Editing a minibinder against GlcG

The binder covers a surface of GlcG, a protein from Pseudomonadota, made mostly of helices and loops, where hydrophobic side chains lie among charged ones. The binder has 91 residues and meets this surface with its first and third helices. All structures and binding effects here are predictions, and experiments might show otherwise.

Target sequence: MAQGDNFTQQSVLTLAGARKAIAAAEAEALKHQWPVVIAVCDAGGNLIALARLDNAQFGSVEVAIAKARSAVAYKRSTKIWDETLHGGRTAVLGLPGLLPSEGGEPVVLNGAIVGGVGVSGVKPGEDGQIARAGVAALS

Starting binder: MGEEEKRRRKREFIRRLLAIVLLLEHASAFARNMSAEEREQFFEDIERMMEEALEFAPPEQREDNRRFLEQKKRWAREDVRELVRELEAAQ

Co-folded model of the target and the binder:
């Protein structure tokens, strides 16, 4: 009796990859003098690395982590959820573990989510710009 | 205070912090259909939530977290003021 595969292979985001993403995000933030926290997590939402730039507030640590996890958990940029909520679809508030604020971006390799980058410390749109710079470095 | 209780309080702080950040970062979306009185009440409720949340914060981090939430609140108030100006200009 033939059956489909019960298992598959997936690339794993490494510490080196996380550091590369952080360095690129940091460079973007420094161009604008934006004091942020940058968090990178794996496909399971577990933190790999985090950088708190000088003058970033401590509260941004947990927010950045939550944005990274949200991008992985829901397989998309948190900008999409931010726009949905601003458009009036308040039902997104019921999604477990979602922080629907721009600033979380998935890391995608060959169509698979392998991690997430989350940024907090300035306004959501600016957080998102930084997070996208971080993800772009891994392409 | 025991280690188990410290962990419980930290989890509670994080939960409350994230809820407040959600409200503040979407303040203009929530305020779009509010009266001026309702908008004032919205921020008064959030200020109460902030004080309650900070009671759960680790003592050594409490003032830093207060400054973080106050900055988010300032940005939220700016966003709401901008919204109000736009709504008044459109009448």
């Amino acid at each position: 009796m033939a059956q489909g595969d019960n298992f598959t292979q997936q690339s794993v985001l490494t510490l080196a990859g996380a550091r590369k993403a952080i360095a690129a995000a940091e460079a973007e933030a420094l161009k604008h003098q934006w004091p942020v926290v940058i968090a990178v997590c794996d496909a399971g939402g577990n933190l790999i690395a985090l950088a708190r730039l000088d003058n970033a507030q401590f509260g941004s640590v947990e927010v950045a982590i939550a944005k990274a996890r949200s991008a992985v958990a829901y397989k998309r940029s948190t900008k999409i959820w931010d726009e949905t909520l601003h458009g009036g679809r308040t039902a997104v508030l019921g999604l477990p573990g979602l922080l629907p604020s721009e600033g979380g971006e998935p890391v995608v390799l060959n169509g698979a989510i392998v991690g997430g980058v989350g940024v907090s410390g300035v306004k959501p749109g600016e957080d998102g710009q930084i997070a996208r710079a971080g993800v772009a470095a891994l392409s | 205070m025991g280690e188990e209780e410290k962990r419980r309080r930290k989890r509670e702080f994080i939960r409350r912090l994230l809820a407040i950040v959600l409200l503040l970062e979407h303040a203009s979306a929530f305020a779009r259909n509010m009266s001026a009185e309702e908008r004032e009440q919205f921020f008064e409720d959030i200020e109460r939530m902030m004080e309650e949340a900070l009671e759960f914060a680790p003592p050594e981090q409490r003032e830093d977290n207060r400054r973080f939430l106050e900055q988010k609140k300032r940005w939220a108030r700016e966003d709401v003021r901008e919204l109000v100006r736009e709504l008044e200009a459109a009448q």

Edited positions always belong to the binder, and each round is compared with the best design so far.

Round 1. In helix 1, E25 hydrogen-bonds to target S101, rests on P124 and lies near the acidic D127. How is predicted binding affected by E25R?

Result: Positively, and the edit is carried forward. R25 forms a salt bridge with target D82 and lies against S101 and P124. Binder H26 gains contact with target D82 but loses packing against P100 and S101. The gain probably comes from replacing charge repulsion with attraction.

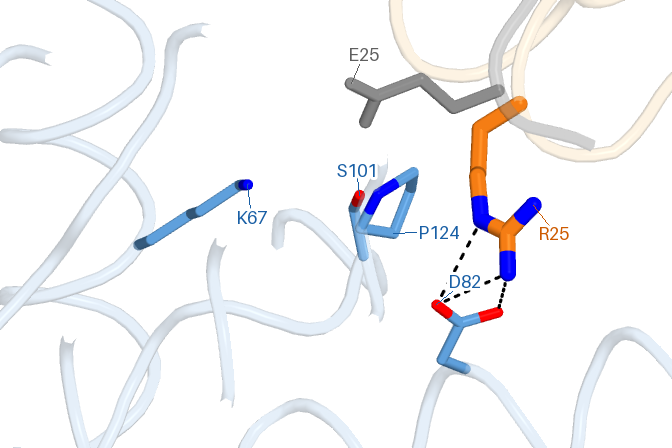
E25R, with the old side chain in gray, the new one in orange, and target K67, D82, S101 and P124 in blue. These views use one predicted model apiece and draw its polar contacts as dashes; a bond that most other predictions lack is treated as absent in the text.

Round 2. Consider L17A, L18D, S28Q and D64A. L17 grazes target G59 and E62, L18 sits on V63 and A66, S28 brushes H86, and D64 contacts Q57 and hydrogen-bonds to the F58 backbone. Does this set raise, lower or preserve predicted binding?

Result: Lowers it sharply. No reliable bound arrangement emerges. Placing a charge on the hydrophobic patch under position 18 is a plausible cause, though D64A also removes a hydrogen-bonding group.

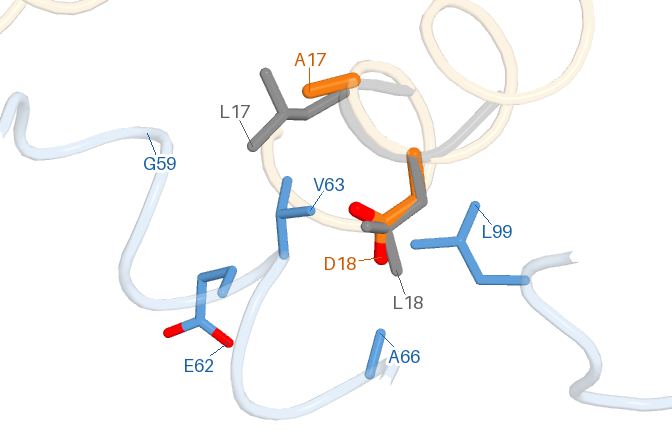
L18D and L17A, overlaid on the earlier pose, with target G59, E62, V63, A66 and L99.

Round 3. Suppose someone swaps in I14K, S28T and Q71S. I14 leans on target E62, S28 skims H86, and Q71 in helix 3 has no lasting partner. Would that be an upgrade for predicted binding?

Result: No, a large downgrade. K14 still meets target E62 but lies near the positive R69, so repulsion may contribute. T28 and S71 only graze target H86 and Q57, respectively.

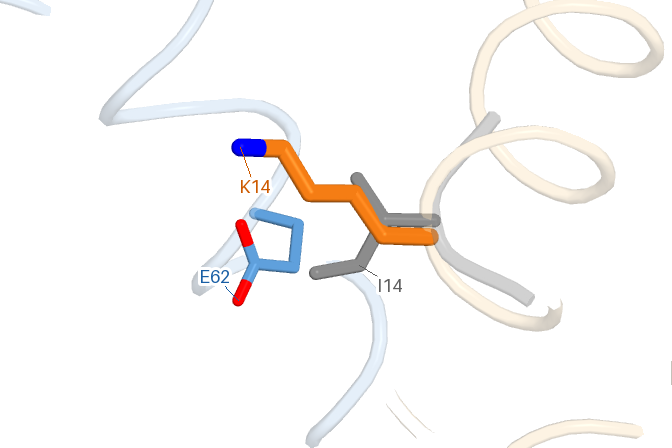
I14K beside target E62.

Round 4. In helix 1, L17 brushes target G59 and E62, L18 covers V63 and A66, V21 grazes V63 and L99, and F30 rests on L93. Is the L17V, L18E, V21L and F30A variant predicted to bind more strongly?

Result: No, much more weakly. The binder cannot be placed with confidence. An acid at hydrophobic position 18 is again a suspect, although the other edits may share the blame.

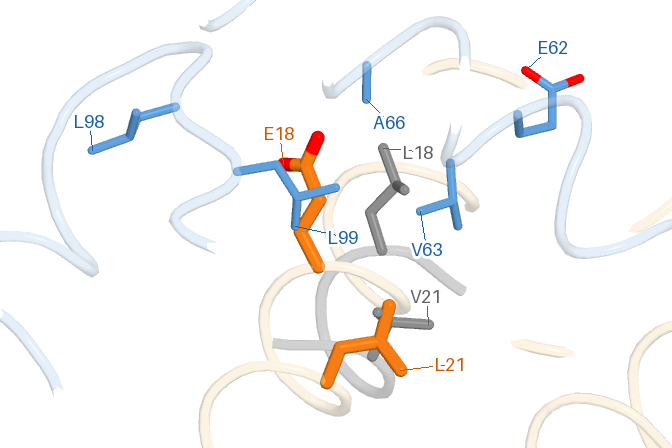
L18E and V21L with target E62, V63, A66, L98 and L99.

Round 5. L17 skims target G59 and E62, R25 pairs with D82, A29 brushes L85 and H86, and F68 in helix 3 lies across Q57, G59, S60 and V63. How is modelled binding affected by L17K, R25H, A29T and F68Y?

Result: Very negatively. Yet K17 forms a salt bridge with target E62, and H25, T29 and Y68 hydrogen-bond to target S101, H86 and Q57, respectively. These bonds may not repay the loss of the bridge to target D82 and of binder N65's bond to the target G59 backbone.

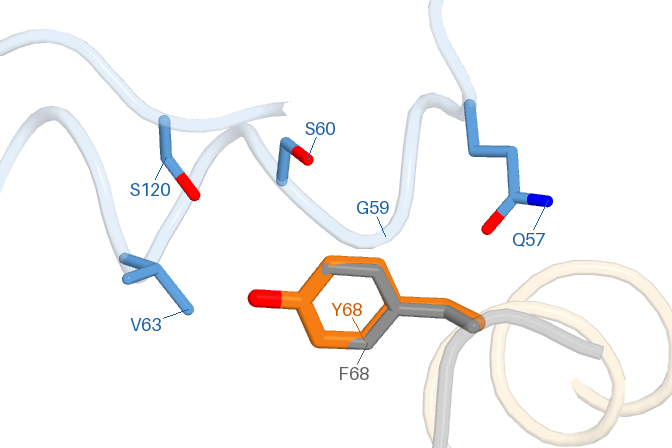
F68Y with target Q57, G59, S60, V63 and S120.

Round 6. Consider L18F, S28D and E78R. L18 sits on target V63 and A66, S28 just reaches H86, and E78 has no consistent contact in the best design so far. Is expected binding raised, lowered or preserved?

Result: Greatly lowered. The prediction finds no dependable complex. Phenylalanine may be too bulky for position 18, but the two charge changes cannot be excluded.

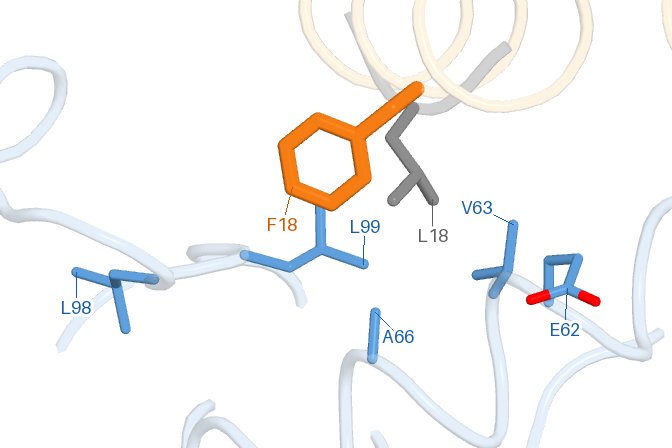
L18F with target E62, V63, A66, L98 and L99.

Round 7. Suppose M34L goes into a binder loop, where M34 makes no lasting contact with the target. Would that be an upgrade for predicted binding?

Result: No, more of a wash, and the edit is not kept. L34 also finds no steady partner, which probably explains why so little changes.

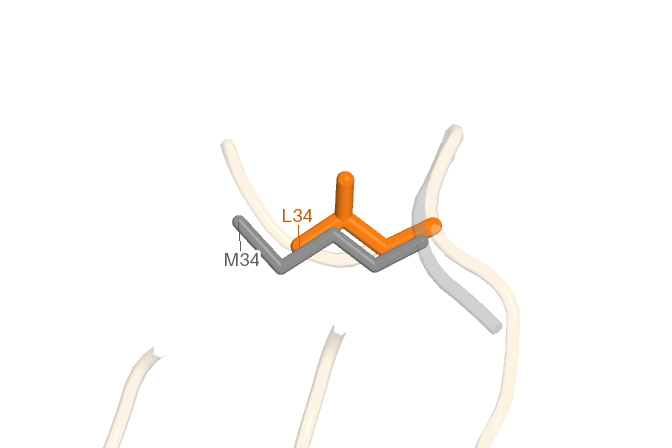
M34L, with no target residue near enough to draw.

Round 8. A29 in helix 1 grazes target L85 and H86, while M50 in helix 2 and L69 in helix 3 have no stable target contacts. Is the A29V, M50Q and L69F variant predicted to be a stronger binder?

Result: Yes, much stronger, and all three edits are carried forward. V29 settles against target H86, while binder F68 loses its packing against target S60 and V63. Valine may fill space that alanine leaves open. Q50 and F69 remain off the interface but could act through the fold, so no single edit can be credited.

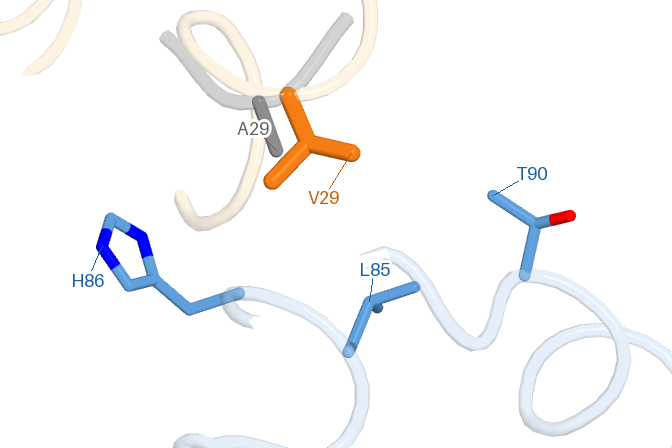
A29V with target L85, H86 and T90.

Round 9. H26 contacts target D82 and L85 and hydrogen-bonds to the P100 backbone. In helix 3, Q61 rests on target F58, N65 bonds to the G59 backbone, and R74 has no regular partner. How do H26F, Q61E, N65L and R74E affect computed binding?

Result: Very negatively. F26 lies against target D82, L85, H86 and P100, and both E61 and L65 touch target F58. Positions 26 and 65 lose their hydrogen bonds. The loss at 65 or the charge reversal at 74 may be costly, but neither is tested alone.

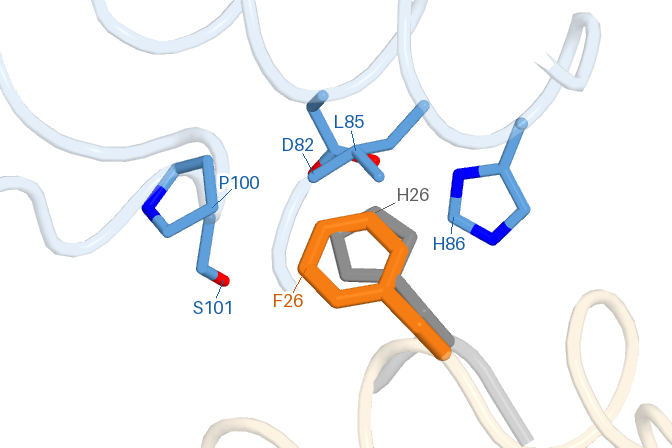
H26F with target D82, L85, H86, P100 and S101.

Round 10. Consider I14Y, V29M and D64V. I14 meets target E62, V29 meets H86, and D64 touches Q57 and F58, bonding to the latter's backbone. Do these edits raise, lower or preserve predicted binding?

Result: They lower it substantially. Y14 stays on target E62, and M29 spreads over target L85, H86, G88 and T90. V64 still touches target F58 but cannot make the hydrogen bond, a loss that may outweigh methionine's wider reach.

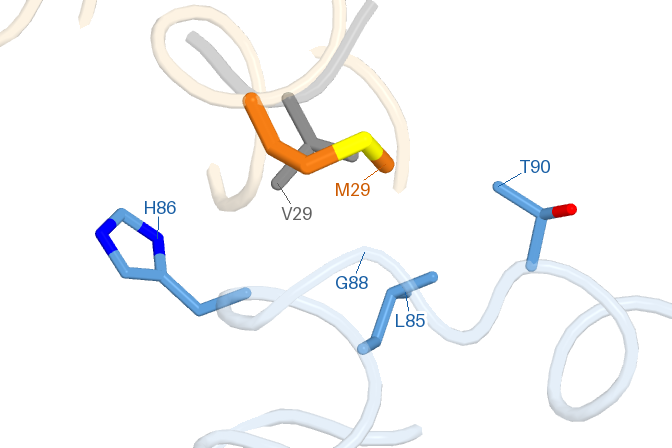
V29M with target L85, H86, G88 and T90.

Round 11. Suppose someone swaps in R25E, H26N and F68W. R25 bridges to target D82, H26 touches D82 and L85 and bonds to the P100 backbone, and F68 covers Q57 and G59. Would modelled binding get an upgrade?

Result: No, a steep downgrade. E25 gives up the bridge and again faces target D127, while N26 touches target L85 and H86 without the backbone bond. W68 adds hydrogen bonds to target Q57 and S60, apparently too little compensation. The first round suggests that the acid at 25 contributes.

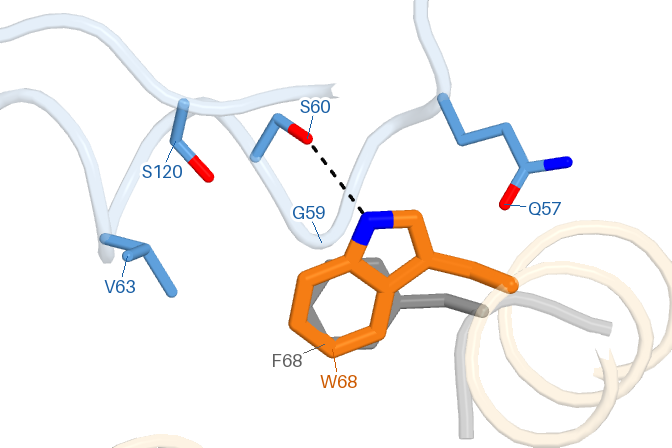
F68W with target Q57, G59, S60, V63 and S120.

Round 12. L18 rests on target V63 and A66, H26 engages D82, L85 and P100, and Q61 and D64 both meet target F58. Is the L18V, H26Y, Q61W and D64T variant expected to bind more strongly?

Result: No, far more weakly. Its position on the target is uncertain, so contacts cannot explain the drop. Valine may be too short at 18, and threonine may not reproduce the hydrogen bond at 64.

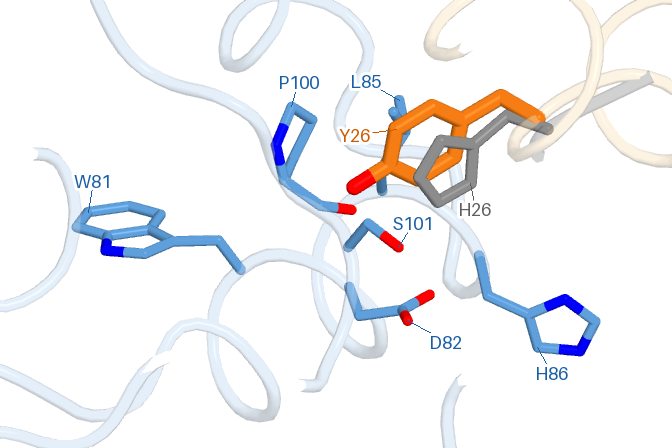
H26Y, overlaid on the earlier pose, with target W81, D82, L85, H86, P100 and S101.

Round 13. L22 lies against target L93 and P100, H26 meets D82, L85 and P100, Q61 touches F58, and R67 brushes Q57. How is predicted binding affected by L22Q, H26F, Q61F and R67H?

Result: Very negatively. No trustworthy binding geometry is found. A polar glutamine at 22 may suit its hydrophobic surroundings poorly, though the helix 3 edits could also matter.

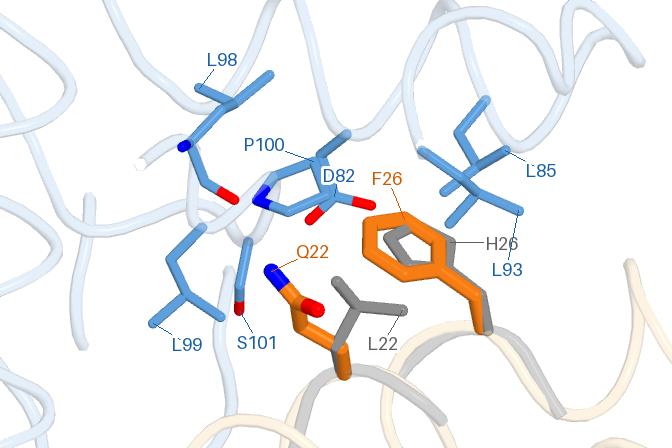
H26F and L22Q, overlaid on the earlier pose, with target residues including D82, L85, L93 and P100.

Round 14. Consider L22V, F30P, Q61E and R85E. L22 touches target L93 and P100, F30 shares L93, Q61 meets F58, and binder R85 has no steady partner. Does this set raise, lower or preserve computed binding?

Result: Roughly preserves it, and the edits are not kept. V22 retains target P100 and E61 retains F58, but neither V22 nor P30 packs against target L93. That contact seems dispensable here, unless other edits offset its loss.

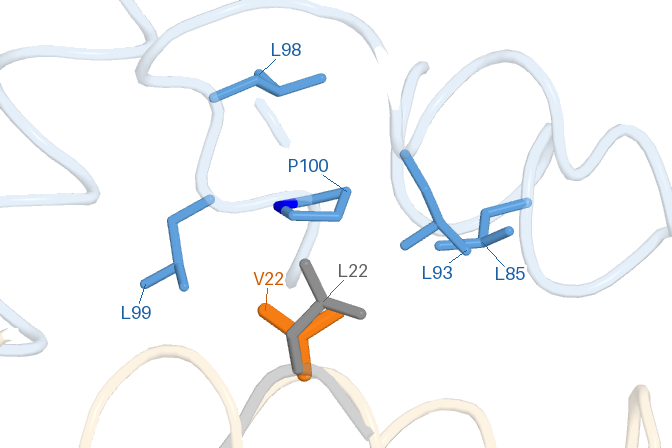
L22V with target L85, L93, L98, L99 and P100.

Round 15. Suppose the edits are L22V, H26F, E40R and Q61E. L22 rests on target L93 and P100, H26 touches D82 and L85 and bonds to the P100 backbone, and Q61 meets F58. E40 in helix 2 has no lasting target contact. Would that be an upgrade for predicted binding?

Result: Yes, an upgrade, and all four edits are kept. F26 fits against target D82, L85, H86 and P100, while V22 only grazes target L93, L99 and P100. E61 stays on target F58, and R40 finds no partner. Since L22V and Q61E also appear in the neutral round 14, the phenyl ring's packing is a plausible source of the gain. However, E40R is new too, and H26F appears in two much poorer variants, so any benefit may depend on its companions.

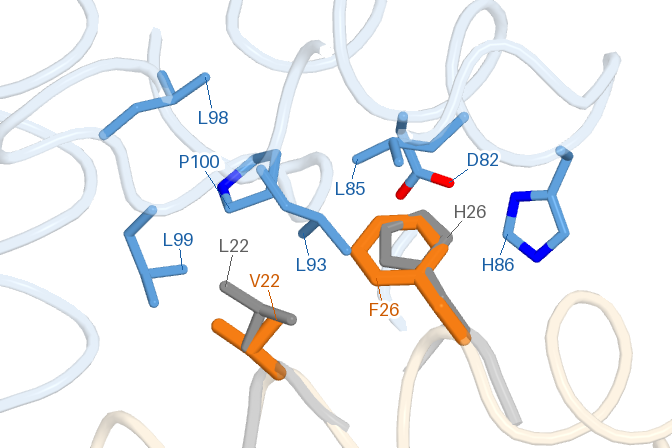
H26F and L22V with target residues including D82, L85, H86, L93 and P100.

Round 16. F26 covers target D82, L85, H86 and P100, F30 rests on L93, E61 meets F58, and W75 lies along V122 and K123. Is the F26W, F30D, E61W and W75I variant predicted to be a stronger binder?

Result: No, much weaker. The complex cannot be modelled reliably. Tryptophan may crowd position 26, aspartate brings charge toward target L93, and isoleucine lacks W75's broad ring, but these effects cannot be separated.

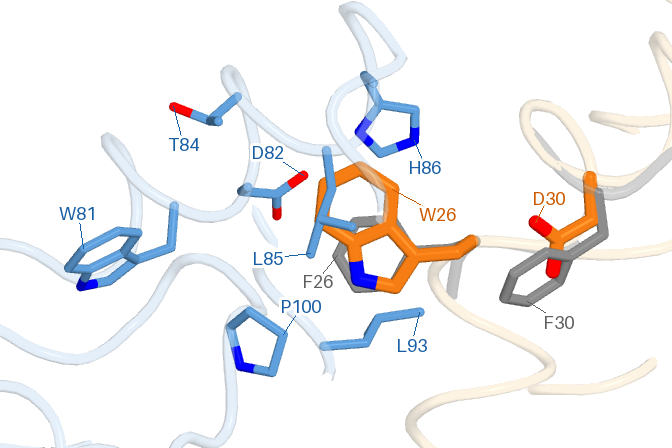
F26W and F30D, overlaid on the earlier pose, with target residues including D82, L85, H86, L93 and P100.

The best design overall comes from round 15 and carries L22V, E25R, H26F, A29V, E40R, M50Q, Q61E and L69F. It is predicted to bind far better than the starting binder, with a confidently modelled interface.

Final binder: MGEEEKRRRKREFIRRLLAIVVLLRFASVFARNMSAEERRQFFEDIERMQEEALEFAPPEEREDNRRFFEQKKRWAREDVRELVRELEAAQ

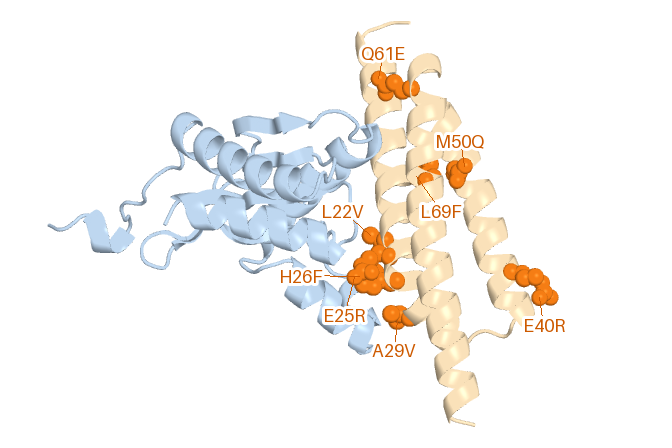
The final complex, with the target in pale blue, the binder in pale orange, and side chains that differ from the start as orange spheres.

On binder helix 1, the predictions favor arginine at 25, paired with target D82, the only gain traced to a single edit. Around it they favor hydrophobic side chains of suitable size: phenylalanine at 26 against target L85, H86 and P100, valine at 29 against H86, leucine at 18 against V63 and A66, and isoleucine at 14 against E62. V21 and F30 add contacts with target V63 and L93, though the latter contact looks less essential.

On helix 3, the favored design has E61 against target F58, D64 hydrogen-bonded to that residue's backbone, F68 over target Q57 and G59, W75 along target V122 and K123, and E78 in a salt bridge with K123.

The predictions argue against an acid at 25. More tentatively, because these edits come in groups, they disfavor changing the charge or size of L18, placing lysine at 14 or glutamine at 22, and giving up the hydrogen-bonding side chains of D64 and N65.